# Mutating a nanobody against toluene monooxygenase

The surface that the binder covers is a patch of strands and neighboring loops, where aromatic and aliphatic side chains lie among a few charged ones. It belongs to toluene monooxygenase from Pseudomonadota, and the sequence used here may represent only one domain of the enzyme.

Target sequence: MALFPIIGRFEGDFVPHLCPVDTDDTMPVIAEKVAVHSVARRVPPNPDAQGYEVLVDGEVIAEDRTLGELNLAPLYWVDVRWKRA

Starting nanobody (VHH, 118 residues): EVQLVESGGGLVQPGGSLRLSCTASGMIFFILSMGWYRQAPGNQRELAATILSNGRTEYADSVKGRFTISRDKNTVYLQMNSLKPEDTAVYYCHLLYLDRGFEERDYWGQGTQVTVSS

Backbone model:
């Protein structure tokens, strides 16, 4: 496990954030670390949502993948949005 | 210290075009995004267009297809075509950046008036 910097942005928030994450973090953990900067701030909470999705380069990443498995460069863009049912 | 130098804007007839520019300078480690927000009298400031550090662009629905944002180093440009009276607003350049201590900061320009009038 190792600290790794990504640029995270939640759908609907106009502000991206520097998010320190761990190379062992799975996608749901990454999503939460990004969402904390946006949800209940510039993005309203969604009590009906089934969780989050993580996207890299426009592609949804499987929930069981870790950040380290993606082989991203530091400060890579990671998008997060509410999961569709 | 950070500065934004804005230019462009002015009065134009409906259907006309304008080009805004904004140049960021100062103690900036990494630009996360640059773009424009606009504010008409009596309204809240709203996003018009932004360009992200990875080159992606985002536009308000009301300007898609008419506005084009681009970036060259620390300068961002907004090409505004097919202008409508509802585009009348003060356009504020917005810089989101990491400072030298890796803290997220933002900075607003002083604003550029755009008036679209028949």
């Amino acid at each position: 496990m190792a600290l790794f910097p990504i640029i995270g942005r939640f759908e609907g928030d106009f502000v991206p954030h520097l998010c320190p994450v761990d190379t062992d973090d799975t996608m749901p953990v990454i999503a939460e670390k990004v969402a904390v900067h946006s949800v209940a701030r510039r993005v309203p909470p969604n009590p009906d949502a089934q969780g989050y999705e993580v996207l890299v380069d426009g592609e949804v990443i499987a929930e069981d993948r870790t950040l380290g498995e993606l082989n991203l460069a530091p400060l890579y863009w990671v998008d997060v949005r509410w999961k569709r049912a | 210290e950070v500065q934004l130098v804005e230019s462009g804007g002015g009065l134009v007839q409906p259907g006309g075009s304008l080009r805004l520019s904004c140049t960021a300078s100062g103690m900036i480690f990494f630009i996360l995004s640059m773009g424009w927000y606009r504010q008409a009298p009596g309204n809240q400031r709203e996003l018009a267009a932004t360009i992200l550090s990875n080159g992606r662009t985002e536009y308000a629905d009301s300007v898609k297809g008419r506005f084009t944002i681009s970036r060259d180093k620390n300068t961002v440009y907004l090409q505004m075509n097919s202008l409508k009276p509802e585009d009348t607003a003060v356009y504020y350049c917005h810089l989101l950046y990491l400072d030298r201590g890796f803290e997220e900061r933002d900075y607003w320009g002083q604003g550029t008036q755009v008036t679209v009038s028949s």

Numbering runs sequentially along each chain and follows no antibody scheme. The target's strands contribute Ile7, Arg9, His17, Leu18, Trp77 and Asp79 to the patch, and its loops add Phe14, Val15, Pro16, Asp57, Gly58, Leu75 and Tyr76.

Every structure and every effect on binding below is a prediction, plausible perhaps, but never measured. Each mutant is built on the best design so far, called the baseline, and compared with it. The first baseline is the starting nanobody, which cannot be placed reliably on the target.

## 1. Leu52Lys

In the binder's CDR2, hydrophobic Leu52, whose contacts are unknown, becomes a positively charged lysine. The mutation is expected to reduce affinity. The mutant's position on the target is also uncertain, so no contact explains the loss.

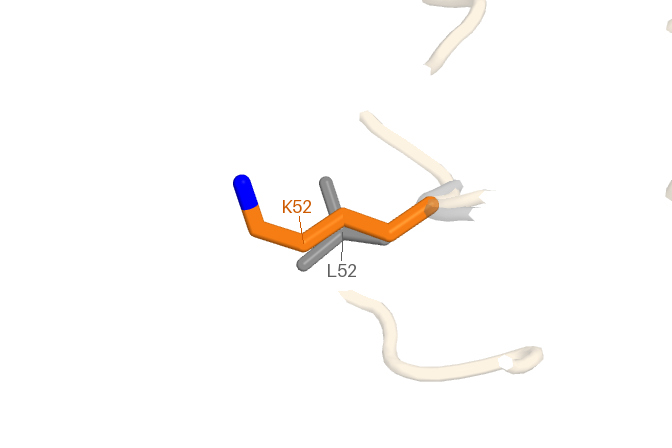
Leu52Lys is shown in superposition, with the old side chain gray and the new one orange; target residues, blue in close-ups, are here too distant to be drawn. These views use one predicted model apiece and draw its polar contacts as dashes; the text goes by what most predictions agree on, which may be fewer bonds.

## 2. Leu52Ile

The same leucine becomes its isomer, isoleucine, a change computed to be unfavorable. The binding mode remains unresolved. Since size and hydrophobicity hardly change, branching next to the backbone may be what suits this position poorly.

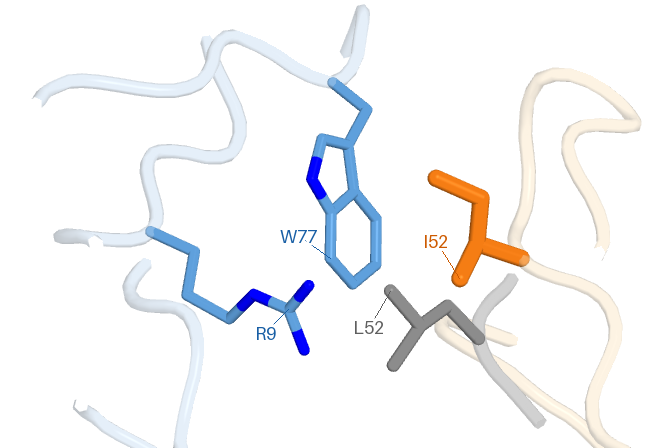
Leu52Ile is shown with target Arg9 and Trp77.

## 3. Ser33Glu/Phe102Tyr

This mutant puts an acid at Ser33 in CDR1 and adds a hydroxyl to Phe102 in CDR3, neither of which has an assignable partner. Together the mutations are expected to reduce affinity. No dependable complex emerges, and their effects cannot be separated.

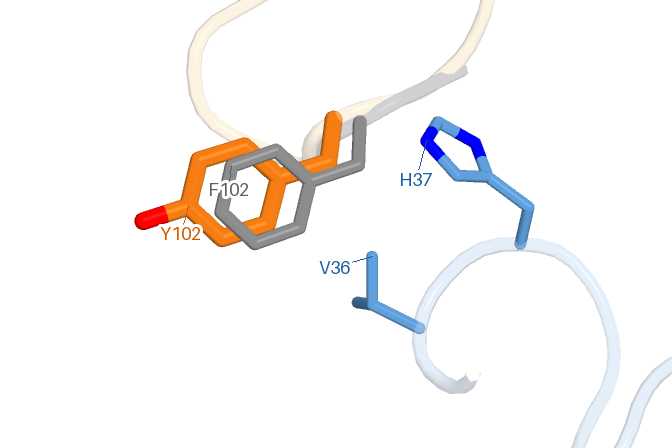
Phe102Tyr is shown in superposition beside target Val36 and His37.

## 4. Leu52Asp/Ser53Ala

Two CDR2 neighbors with unknown contacts change together: Leu52 becomes a short acid and Ser53 loses its hydroxyl. The pair is computed to be unfavorable. Losing either a nonpolar surface or a hydrogen-bonding group could matter, but the modelled complex is too uncertain to say.

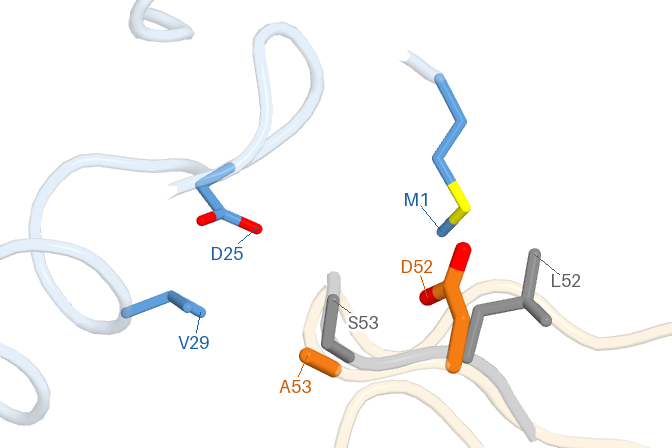
Leu52Asp/Ser53Ala is shown in superposition with target Met1, Asp25 and Val29.

## 5. Arg56Tyr/Glu58Trp

Aromatic rings replace the oppositely charged Arg56 and Glu58 in CDR2, whose partners are likewise undefined. This exchange is expected to reduce affinity. The added nonpolar surface does not settle the nanobody on the target, and there are no reliable contacts to interpret.

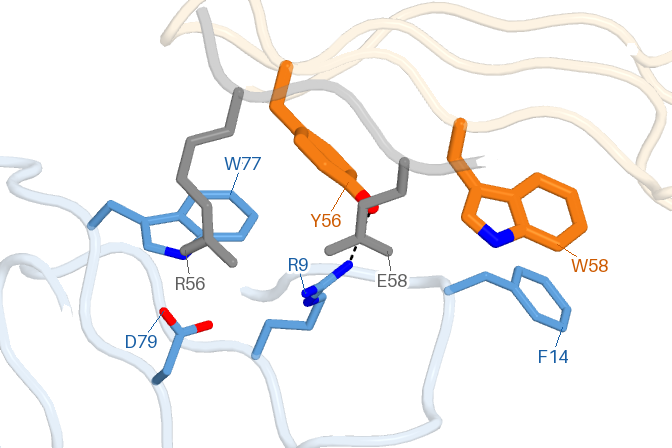
Arg56Tyr/Glu58Trp is shown with target Arg9, Phe14, Trp77 and Asp79.

## 6. Leu52Met/Asn54Val

Still without known contacts, CDR2 takes a flexible methionine for Leu52 and a branched, nonpolar valine for Asn54. The combination is computed to be unfavorable, and the starting nanobody remains the baseline. Its mutant has no clear placement, which leaves the cause open.

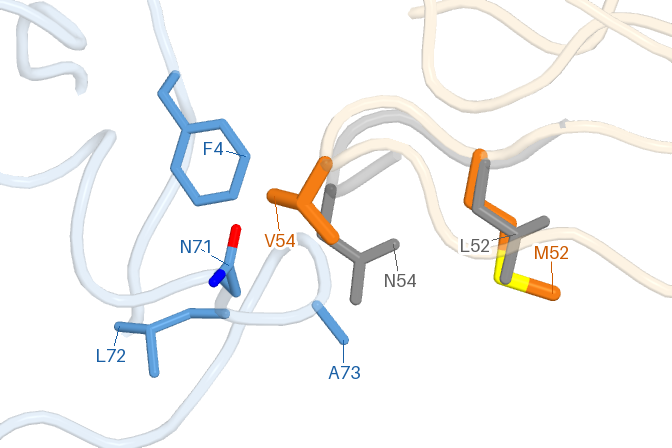
Leu52Met/Asn54Val is shown in superposition near target Phe4, Asn71, Leu72 and Ala73.

## 7. Glu104Gln

In CDR3, Glu104, which has no established partner, becomes a neutral amide of about the same size. The mutation is expected to enhance affinity and enters the baseline.

The nanobody now has a defined position, with Gln104 hydrogen bonding to the backbone of target Leu18. Glutamine can donate a hydrogen bond as well as accept one, and it costs less than a carboxylate to remove from water. Either property could explain why it suits a place against the target's backbone.

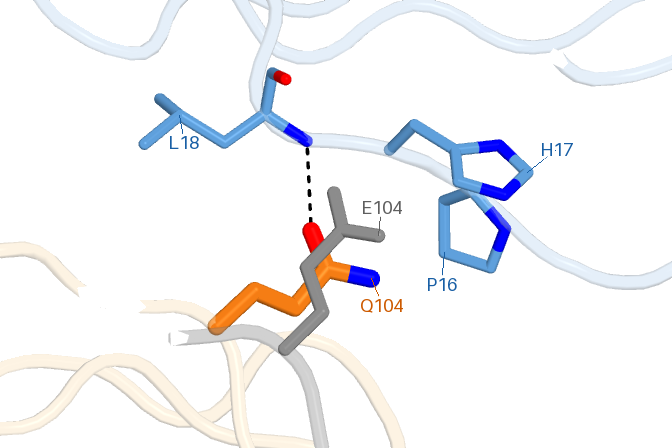
Glu104Gln is shown with target Pro16, His17 and Leu18.

## 8. Asn54Gln/Leu96Phe

CDR2 Asn54, which rests against target Trp77, grows by a methylene, while CDR3 Leu96, which lies on target Pro16, becomes aromatic. The pair is computed to be strongly favorable, and both mutations are carried forward.

Gln54 contacts target Tyr76 as well as Trp77 and hydrogen bonds to the Trp77 backbone. Phe96 keeps the contact with target Pro16 and also reaches Phe14. The longer amide and broader ring probably fill out the interface, though neither can be credited alone.

Other binder residues adjust. The Leu32 backbone gains a hydrogen bond to target Trp77, Ser33 settles against the same tryptophan, and His94 meets target Phe14. In exchange, binder Phe30, Leu32 and Leu47 lose touch with target Ile7, Pro16 and Phe14, respectively.

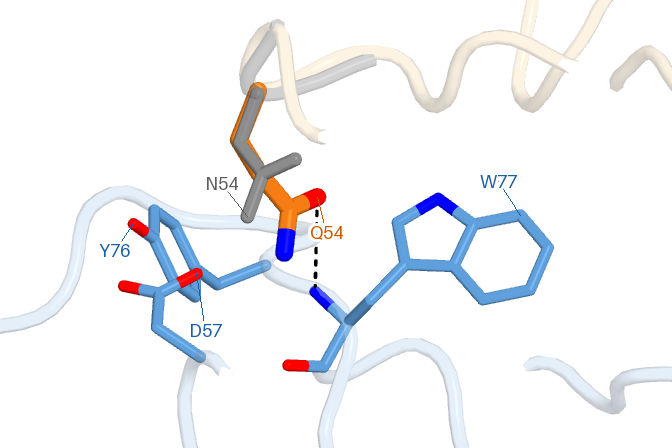
Asn54Gln is shown in superposition with target Asp57, Tyr76 and Trp77.

## 9. Gln54Tyr

Tyrosine replaces Gln54, which lies against target Tyr76 and Trp77 and bonds to the latter's backbone. This single mutation is expected to reduce affinity greatly. The binding mode becomes uncertain, so no new contacts can be assigned. Despite the aromatic neighbors, a rigid ring probably cannot reproduce the fit and backbone hydrogen bond of the flexible amide.

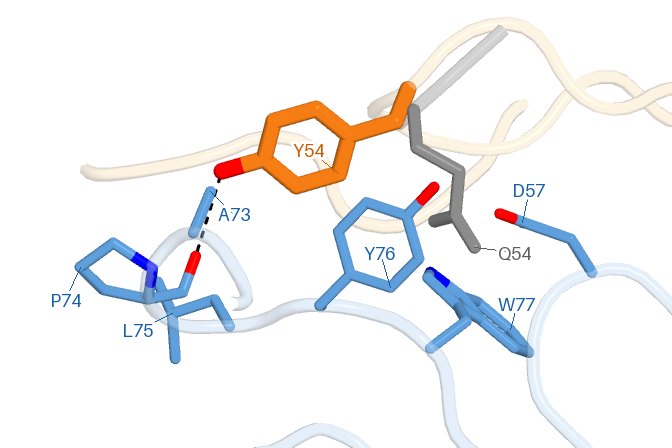
Gln54Tyr is shown with target Asp57 and the stretch from Ala73 to Trp77.

## 10. Phe30Asp/Leu52Tyr

CDR1 Phe30, in contact with target Leu75, becomes aspartate, and Leu52, in contact with target Trp77, becomes tyrosine. The result is computed to be strongly unfavorable, and the nanobody loses its defined placement. A charge beside the target's leucine, crowding at its tryptophan, or both could be responsible.

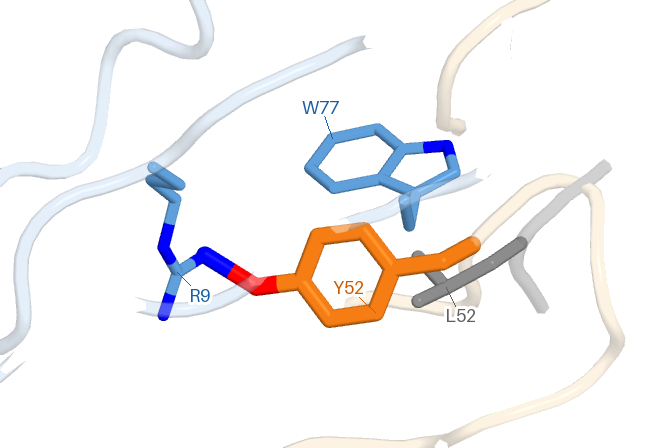
Leu52Tyr is shown with target Arg9 and Trp77.

## 11. Phe96Tyr/Gln104Asn

Phe96, which covers target Phe14 and Pro16, gains a hydroxyl, and Gln104 is shortened. In the current baseline that glutamine touches target His17 and hydrogen bonds to the backbone of Pro16 and His17. The two mutations are expected to reduce affinity sharply.

Tyr96 retains the old contacts, adds target Val15 and bonds to the backbone of target Phe14. Asn104 keeps the bond to target Pro16 but no longer reaches His17, while binder Tyr37 and His94 both come away from target Phe14. The new hydrogen bond apparently fails to make up for lost reach and disturbed packing, although each mutation's share is unknown.

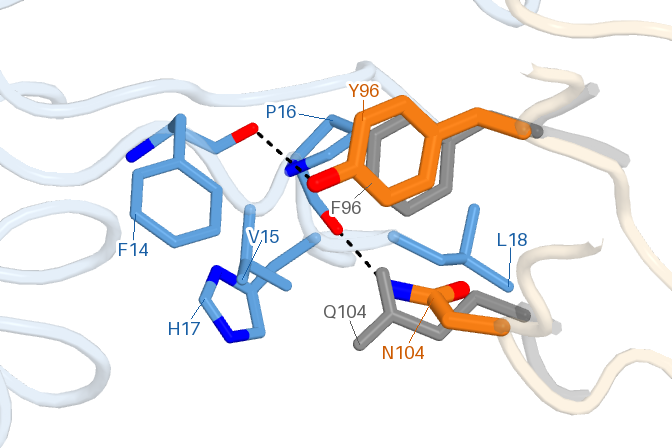
Phe96Tyr/Gln104Asn is shown with target Phe14 through Leu18.

## 12. Ser33Lys

Small Ser33, tucked against target Trp77, becomes a long, cationic lysine. The substitution is computed to be highly unfavorable. No trustworthy arrangement of the complex remains, which suggests that the space beside the indole cannot take this much length or charge.

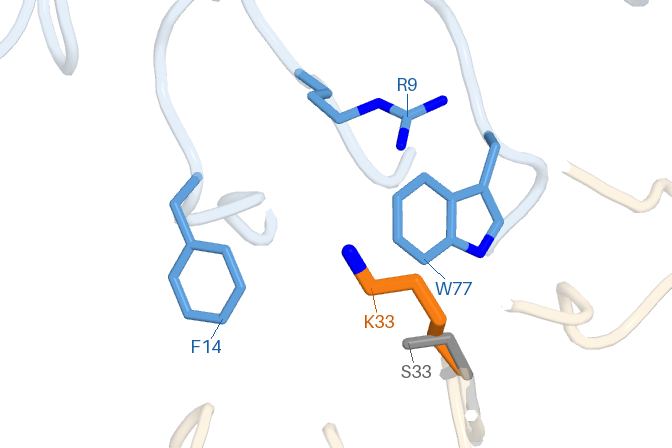
Ser33Lys is shown in superposition with target Arg9, Phe14 and Trp77.

## 13. Ser33Arg

The same serine beside target Trp77 becomes arginine, whose flat guanidinium group can stack on aromatic rings. This is expected to reduce affinity by a wide margin, and the placement is again unresolved. The agreement with lysine points to excess bulk, positive charge near target Arg9, or both.

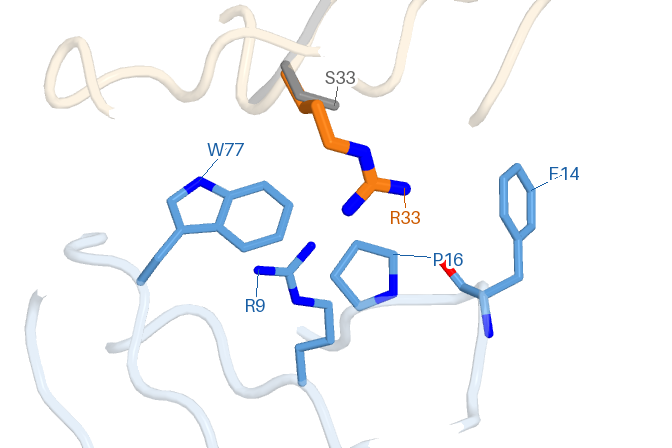
Ser33Arg is shown in superposition with target Arg9, Phe14, Pro16 and Trp77.

## 14. Phe102Leu/Gln104Met

In CDR3, leucine replaces Phe102, which only grazes target Leu18, and methionine replaces Gln104, removing the amide that bonds to the backbone of target Pro16 and His17. The pair is computed to be favorable, and both mutations join the baseline.

Leu102 stays at the fringe of target Leu18, while Met104 lies against target Pro16 and His17. Nonpolar packing may be worth more here than hydrogen bonds that compete with water, but a contribution from Leu102 cannot be excluded. The gain comes even though binder Glu58 now sits near the like charge of target Asp79.

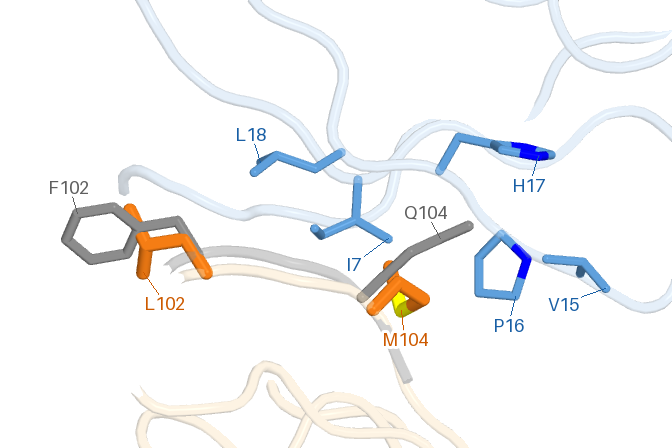
Phe102Leu/Gln104Met is shown with target Ile7 and Val15 through Leu18.

## 15. Gln54Ile/Phe96Tyr

Isoleucine replaces Gln54, which now hydrogen bonds to target Asp57 in addition to its contacts with Tyr76 and Trp77. Phe96, still on target Phe14 and Pro16, becomes tyrosine. The combination is expected to reduce affinity greatly.

The mutant cannot be positioned with confidence. Isoleucine has no side-chain group for hydrogen bonding, and Tyr96 also appears in unfavorable mutant 11, so both changes are plausible causes.

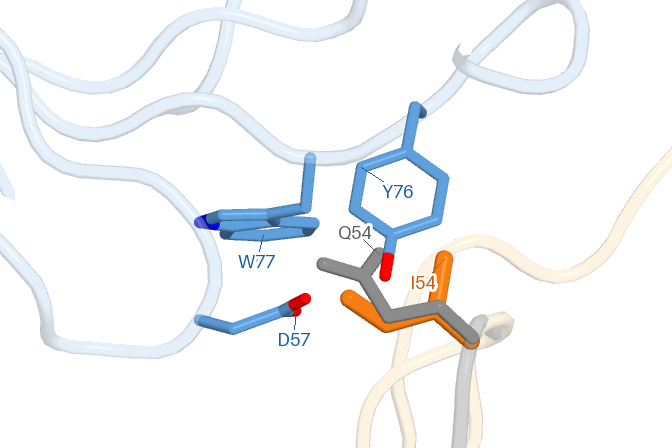
Gln54Ile is shown with target Asp57, Tyr76 and Trp77.

## 16. Leu52Trp/Arg56Tyr

Leu52, against target Trp77, becomes tryptophan, and Arg56 becomes tyrosine. The arginine forms a salt bridge with target Asp79 and leans on Asp57, while lying close to the positive target Arg9. This mutant is computed to be strongly unfavorable.

Its contacts are too uncertain to read. Tyrosine cannot keep the salt bridge, and the bulky indole may crowd target Trp77; either cost could outweigh any relief of charge repulsion.

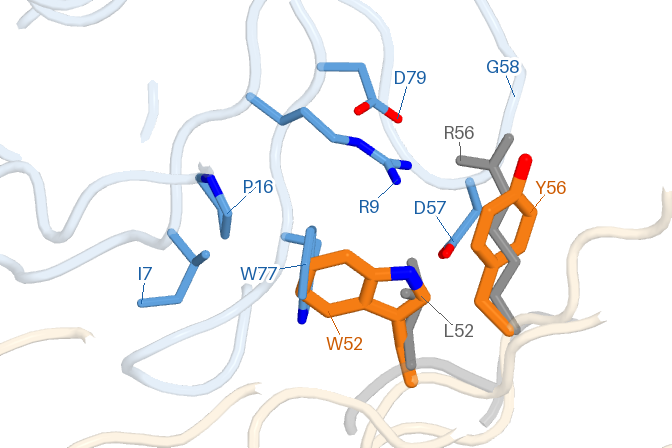
Leu52Trp/Arg56Tyr is shown in superposition with target residues including Arg9, Asp57, Trp77 and Asp79.

## The resulting design

The best design is mutant 14, which carries Asn54Gln/Leu96Phe/Phe102Leu/Glu104Met relative to the start. Together these mutations are expected to enhance affinity greatly, and the interface is predicted with confidence.

Final sequence: EVQLVESGGGLVQPGGSLRLSCTASGMIFFILSMGWYRQAPGNQRELAATILSQGRTEYADSVKGRFTISRDKNTVYLQMNSLKPEDTAVYYCHLFYLDRGLEMRDYWGQGTQVTVSS

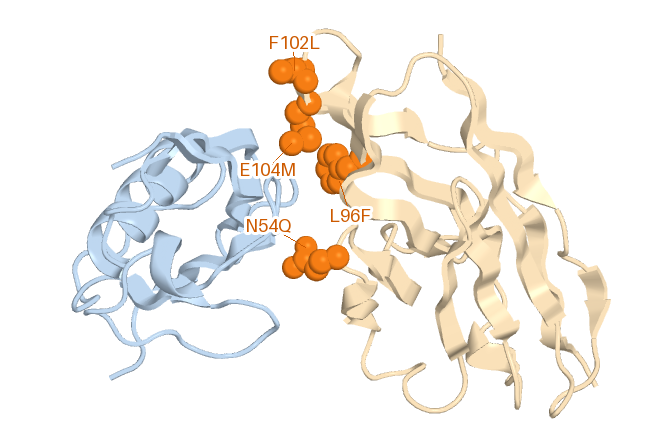
The whole final complex is shown with the target pale blue, the binder pale orange and the side chains that differ from the start as orange spheres.

## What this target wants from a binder

The predictions favor close packing around two aromatic residues of the target, Trp77 and Phe14. Binder Leu32, Ser33, Leu52 and Gln54 surround the tryptophan, with hydrogen bonds to it from Ser53, Gln54 and the Leu32 backbone. Position 54 appears to want a long, flexible amide, position 33 a small side chain and position 52 leucine. Target Phe14 is covered by binder Phe96, His94 and the framework residues Tyr37 and Trp108. Phenylalanine looks best at 96, though that position only ever changes alongside another.

At the edges, the models favor an uncharged side chain at binder position 104, methionine or glutamine, long enough to reach target Pro16 and His17. Nonpolar Phe30 and Leu98 cover target Leu75, and binder Arg56 and Glu58 form salt bridges with target Asp79 and Arg9, respectively.

The clearest things to avoid, going by the computed single mutations, are long cations at binder position 33, tyrosine at 54, lysine or isoleucine at 52, and glutamate at 104. Paired mutations argue more tentatively against aspartate at 30, aromatic rings at 52, 56 or 58, branched nonpolar residues at 54, tyrosine at 96 and a shortened amide at 104.